The target was a DUF4258 domain-containing protein from a Candidatus Woesearchaeota archaeon.

Target sequence: MEIIFTIHAELRLKRRKILPEEVMDAVKYPEKTIKKQGKYYYQKKLNRGMIEIVCEKTENSLNIITVYWL

Starting antibody Fv, numbered sequentially along each chain: VH: EVQLQQSGPELVKPGASVKISCKASGYTFTYYLMNWMKQSPEKSLEWIGEIDPRNGKTTDNQKFKAKATLTVDKSSSTAYMQLKSLTSEDSAVYYCARELLEYWGQGTSVTVSS VL: DIVLTQSPASLAVSLGQRATISCRASESLYYSGYNQLQWYQQKPGQPPKVLIYAASNLESGVPARFSGSGSGTDFSLNIHPVEEDDIAMYFCQQDKNDPYTFGGGTKLEIK

Predicted structure:
Amino acid sequence: MEIIFTIHAELRLKRRKILPEEVMDAVKYPEKTIKKQGKYYYQKKLNRGMIEIVCEKTENSLNIITVYWL
Amino acid sequence: EVQLQQSGPELVKPGASVKISCKASGYTFTYYLMNWMKQSPEKSLEWIGEIDPRNGKTTDNQKFKAKATLTVDKSSSTAYMQLKSLTSEDSAVYYCARELLEYWGQGTSVTVSS
Amino acid sequence: DIVLTQSPASLAVSLGQRATISCRASESLYYSGYNQLQWYQQKPGQPPKVLIYAASNLESGVPARFSGSGSGTDFSLNIHPVEEDDIAMYFCQQDKNDPYTFGGGTKLEIK
């Protein structure tokens, strides 16, 4: 399963002060997973707050739509 | 289709306050930060600040911190900017724009006259 | 604050020719793999419209005759061939550091 970021998604991570490695960890080892209307929501607690990652799955990839602080 | 629809023009007197709205449609409002910009009559653009619609947390340009207050209403997918203690120097067109400044509202003209 | 200096302030170009607009930053805009510099077009009475993001990436729906180049502190917007529809103001903008800042603008006219 390959994790994919668009350029816009990477730029938003920078704007939001979230590291790509934190996102990759959260999708691999989430504390909570929600599946809703074809999308996956992974939640992970970081030292400085909680993040939620919104993804779409394809056959071979996990496409990161957005990541935000809860 | 992503759209940002702003409230209409404002003609106000010095010392008054105004509250400009920016209604988002065509995307999930809480997924993206919202920015506000000022464009002076000489066409210079200035960033006022940004707000996180999930929690209301802002990052403000210090120049505008005493002038502008940013808020959101998640239930109506609407961002607001309140400008207070208006002077003629606040006469400008104000824009909202989505997080990376990739989608802009149509602008709200504020005219402060005595 | 990062200062963006655009040149020229105005530019008149014949239809079908090349227009080149420069943006110089007071410090490097490079951060973590990207140059944090955008280009916008603003036609009279309209909001700005993004053309180029991260220095050289064409925004979806923007004609290929627009291109961005440069890195670090020196950036250019190229329009070739220039068309009547390109009469507008053009701005560069940085989002490397807050406060985010804009260039002073370049007016493009057809001569």

All structures and binding outcomes described here were computed, not measured.

## Variant 1

Heavy-chain L33G + light-chain Y31W replaced a leucine that grazed target R15 and R16 and a tyrosine resting against target K14. Predicted affinity was essentially unchanged, and the starting sequence remained the working design. The tryptophan still lay against target K14, suggesting that either ring could cover the lysine's aliphatic stem.

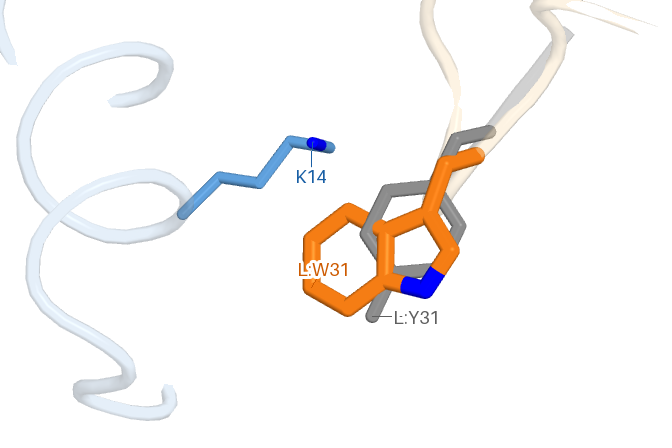
Light-chain Y31W beside target K14, with the old side chain gray, the new one orange and the target blue. In every panel, a dashed line is a polar contact in that particular model; only those that persist from model to model count as bonds in the text.

## Variant 2

Heavy-chain E99F + light-chain E59Y exchanged two glutamates. The first contacted target R12 and R15 and formed a salt bridge with R16; the second hydrogen-bonded to target H8. The pair was expected to reduce affinity greatly. No reliable complex emerged, possibly because the arginine cluster had lost a countercharge.

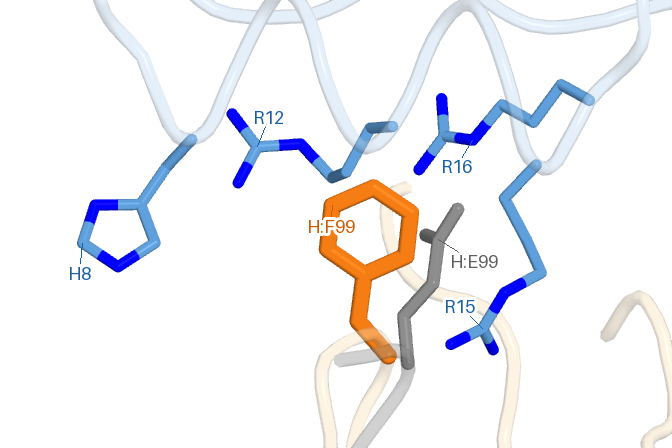
Heavy-chain E99F, overlaid on the earlier pose, with target H8, R12, R15 and R16.

## Variant 3

Light-chain Y34W+Y100F altered one tyrosine touching target I7, E10, L11 and K14 and another hydrogen-bonded to target R15. Predicted binding stayed about level, and neither mutation was kept. The tryptophan retained only target I7 and a hydrogen bond to E10. The phenylalanine still leaned on target R15, hinting that the hydroxyl was dispensable.

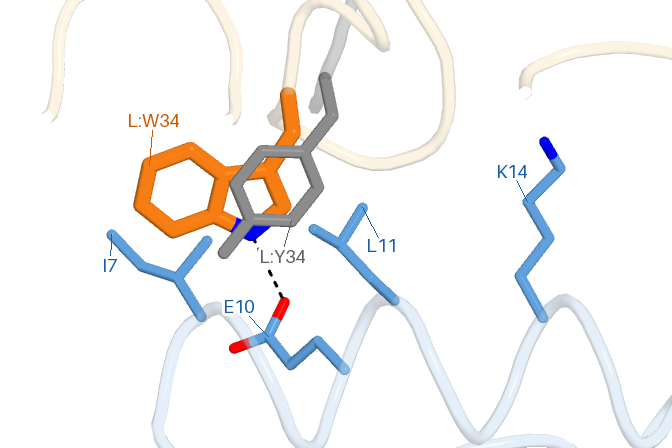
Light-chain Y34W with target I7, E10, L11 and K14.

## Variant 4

Heavy-chain R54K+L100F changed an arginine lying against target Y68 and a leucine nestled among target H8, L11 and R12. The result was a poorer predicted binder. Both replacements kept those neighbors, and the lysine added target L70, but light-chain E59 lost its hydrogen bond to target H8. The larger ring may have disturbed the fit, although its effect was not isolated.

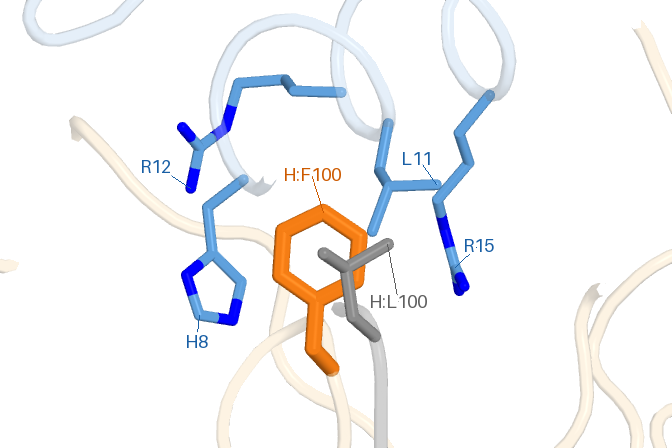
Heavy-chain L100F with target H8, L11, R12 and R15.

## Variant 5

Heavy-chain Y32K + light-chain Y31D substituted charges for tyrosines touching target R12 and K14, respectively. Little change in affinity was expected, and the working design stood. The aspartate formed a salt bridge with target K14, while the lysine put positive charge near target R12; these effects may have cancelled.

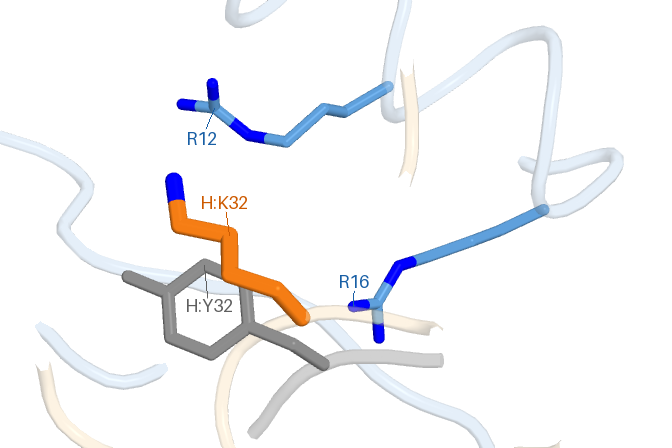
Heavy-chain Y32K with target R12 and R16.

## Variant 6

Heavy-chain E50D + light-chain S32H shortened an acid paired with target R15 and replaced a serine that made a backbone hydrogen bond with target K14. This combination was expected to enhance affinity and became the working design. The aspartate kept the salt bridge, the histidine made no consistent contact, and heavy-chain E99 gained a salt bridge to target R12. The shorter acid may have seated the arginine cluster better, but neither mutation was tested alone.

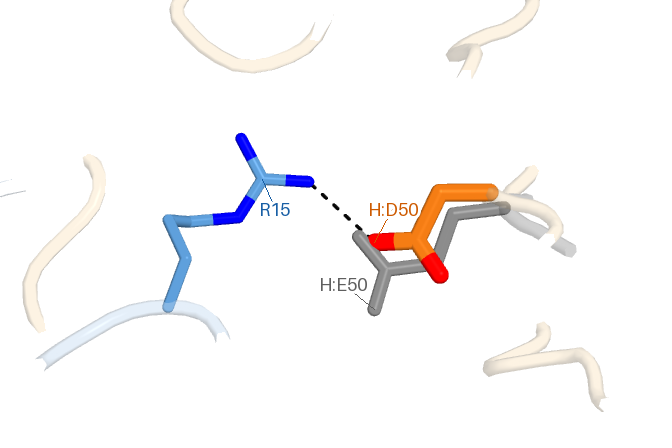
Heavy-chain E50D with target R15.

## Variant 7

Light-chain Y53R+Y100F replaced a framework tyrosine covering target I7 and H8 and removed the hydroxyl bonded to target R15. Predicted affinity fell. The arginine hydrogen-bonded to target H8 and touched L11, while the phenylalanine stayed against target R15. Because light-chain Y100F had appeared tolerable in variant 3, the added positive charge beside a basic surface was the likelier cause.

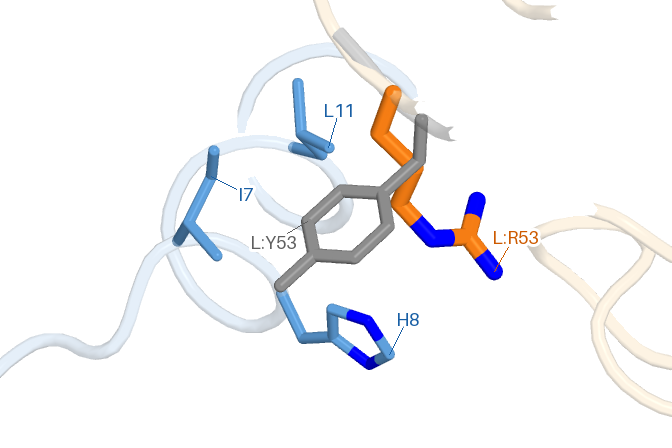
Light-chain Y53R with target I7, H8 and L11.

## Variant 8

Heavy-chain D50Y + light-chain A54D removed the acid paired with target R15 and added one where alanine had brushed target L11. This was a far poorer predicted binder. The pose shifted, bringing the tyrosine to target I7 and the new aspartate to target R16. The relocated charge apparently could not preserve the original arrangement around the arginines.

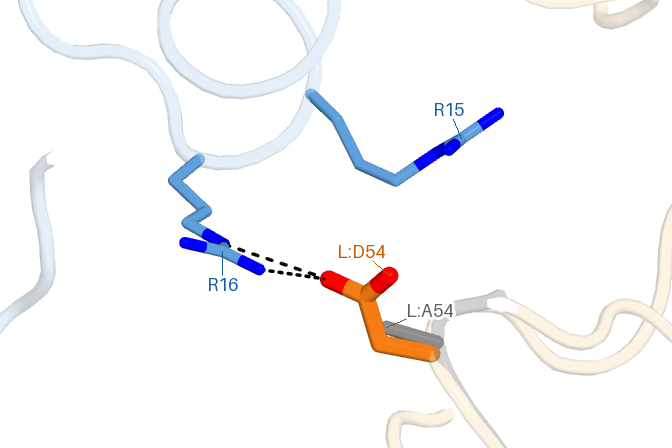
Light-chain A54D with target R15 and R16, the old binder overlaid on the new pose.

## Variant 9

Heavy-chain E99Q neutralized the glutamate that now bridged target R12 and R16. This mutation alone was expected to reduce affinity sharply, and the antibody could not be placed reliably. Since glutamine has nearly the same shape, the negative charge was probably essential.

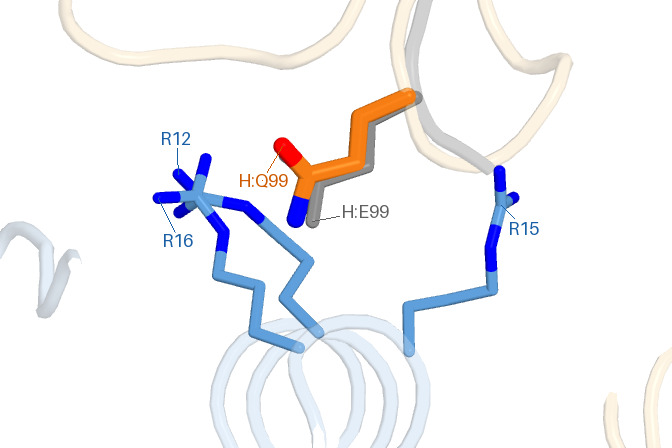
Heavy-chain E99Q, overlaid on the earlier pose, with target R12, R15 and R16.

## Variant 10

Heavy-chain L100Y enlarged the CDR-H3 leucine seated among target H8, L11 and R12. A much poorer predicted binder resulted, with no dependable pose. Together with variant 4, this suggested that the site suited a compact aliphatic side chain better than an aromatic ring.

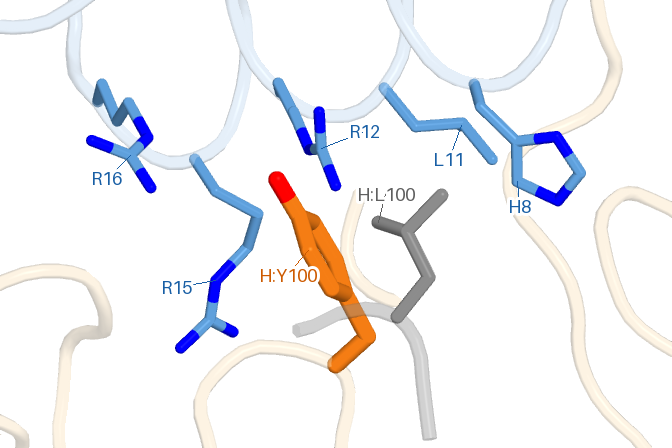
Heavy-chain L100Y with target H8, L11, R12, R15 and R16.

## Variant 11

Light-chain D95Q replaced a CDR-L3 aspartate that made a backbone hydrogen bond with target K14. The variant was a better predicted binder and was carried forward. The glutamine lay against target R15 and hydrogen-bonded to it, and heavy-chain D52 gained a salt bridge to target R16. The old acid had formed no salt bridge, so reach plausibly mattered more than charge here.

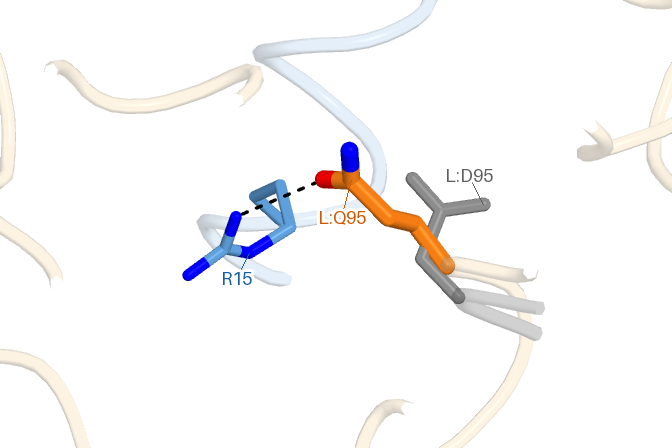
Light-chain D95Q with target R15.

## Variant 12

Heavy-chain D52Y + light-chain Y53P changed the acid newly paired with target R16 and the tyrosine over target I7 and H8. Together they were expected to reduce affinity. The new tyrosine touched target W69 and hydrogen-bonded to its backbone, but the proline only skimmed target H8 and L11. Losing either the salt bridge or the aromatic cover could have been responsible.

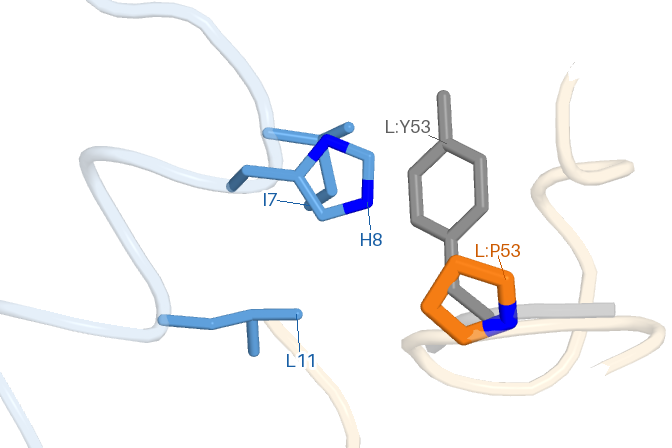
Light-chain Y53P with target I7, H8 and L11.

## Variant 13

Light-chain Y100Q put an amide in place of the ring that rested on target R15 and hydrogen-bonded to it. This gave a poorer predicted binder. The glutamine scarcely reached that arginine, and light-chain Q95 lost its hydrogen bond to it. The position seemed to need nonpolar bulk, which phenylalanine had preserved.

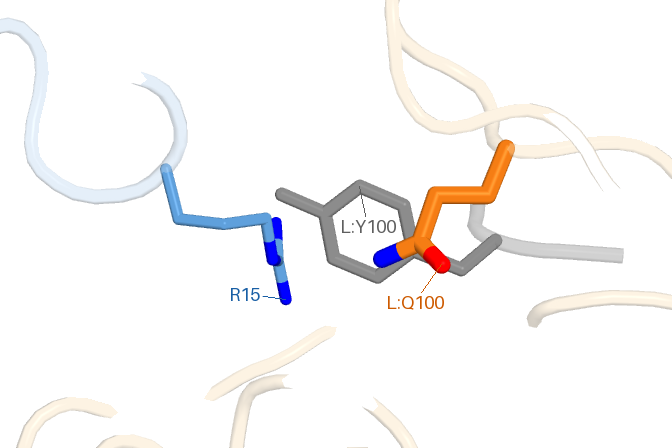
Light-chain Y100Q with target R15.

## Variant 14

Heavy-chain E99K+L100I reversed the charge facing target R12 and R16 and reshaped the side chain touching target H8, L11 and R12. A large reduction in affinity was expected, and no trustworthy pose was found. Repulsion between lysine and the arginines was the likely cause; the isoleucine could not be judged separately.

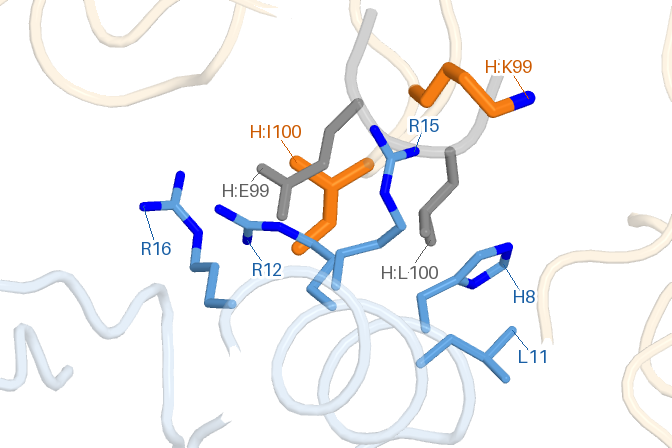
Heavy-chain E99K+L100I, overlaid on the earlier pose, with target H8, L11, R12, R15 and R16.

## Variant 15

Light-chain A54W enlarged a CDR-L2 alanine in faint contact with target I7 and L11. The mutation was expected to reduce affinity. The tryptophan covered target I7, E10 and L11, but light-chain Y34 left target I7 and heavy-chain D52 lost its salt bridge. The bulk may have cost more in existing interactions than it added.

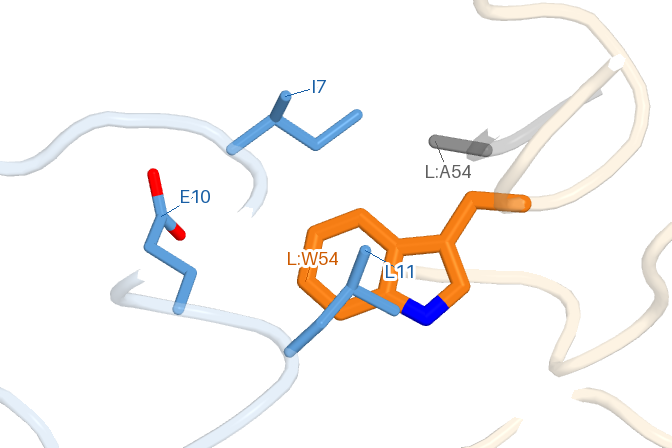
Light-chain A54W with target I7, E10 and L11.

## Variant 16

Heavy-chain Y31D + light-chain Y100L replaced two tyrosines. The first touched target Y41, V54, I65 and T66 and made backbone hydrogen bonds with R12, R16 and T66; the second engaged target R15. Expected to enhance affinity, the pair entered the working design. The aspartate kept only the backbone bonds with target R12 and R16, the leucine rested on target R15, and light-chain D98 gained a salt bridge to target K17. Contacts alone did not readily explain the gain, though extra negative charge near the arginines may have helped.

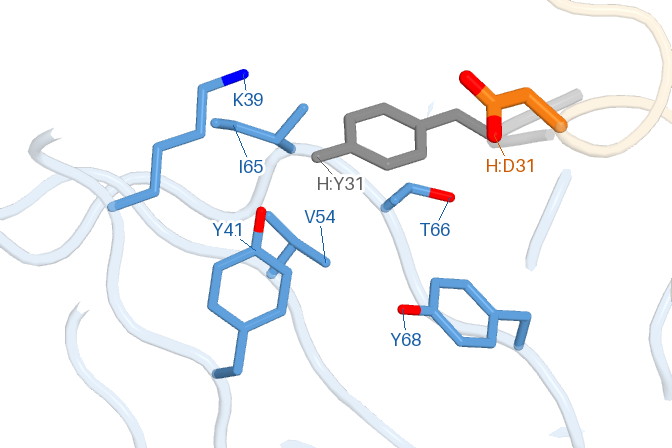
Heavy-chain Y31D with target K39, Y41, V54, I65, T66 and Y68.

## Final design and target preferences

The best design, variant 16, carried heavy-chain Y31D+E50D and light-chain S32H+D95Q+Y100L and was a far better predicted binder than the starting antibody.

Final sequence: VH: EVQLQQSGPELVKPGASVKISCKASGYTFTDYLMNWMKQSPEKSLEWIGDIDPRNGKTTDNQKFKAKATLTVDKSSSTAYMQLKSLTSEDSAVYYCARELLEYWGQGTSVTVSS VL: DIVLTQSPASLAVSLGQRATISCRASESLYYHGYNQLQWYQQKPGQPPKVLIYAASNLESGVPARFSGSGSGTDFSLNIHPVEEDDIAMYFCQQQKNDPLTFGGGTKLEIK

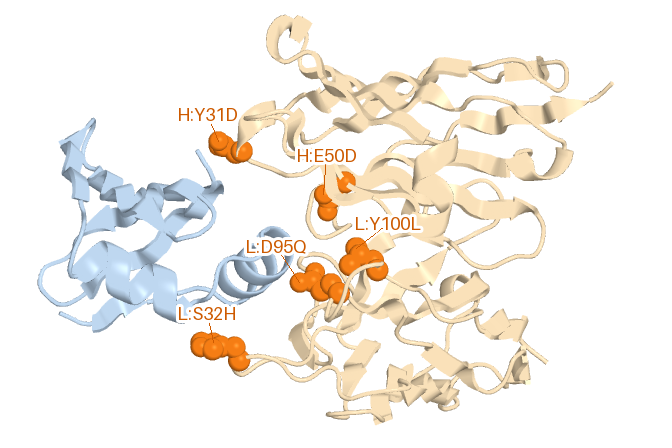
The final complex, with the target pale blue, the binder pale orange and side chains that differ from the start as orange spheres.

The predictions favored an acidic surface facing target R12, R15 and R16. Heavy-chain E99 was the clearest requirement, supported by an aspartate at heavy-chain 50. Around target R15, they also favored glutamine at light-chain 95 and a hydrophobic side chain, with no need for a hydroxyl, at light-chain 100. Against target I7, H8 and L11, they preferred leucine at heavy-chain 100, a small residue at light-chain 54 and, judging only from paired mutations, tyrosine at light-chain 53.

The predictions argued against neutralizing or reversing heavy-chain E99, placing aromatic rings at heavy-chain 100 or light-chain 54, and trading the nonpolar contact at light-chain 100 for an amide. Added contacts brought no predicted benefit when they came with the loss of the salt bridge at heavy-chain 50 or the aromatic cover at light-chain 53.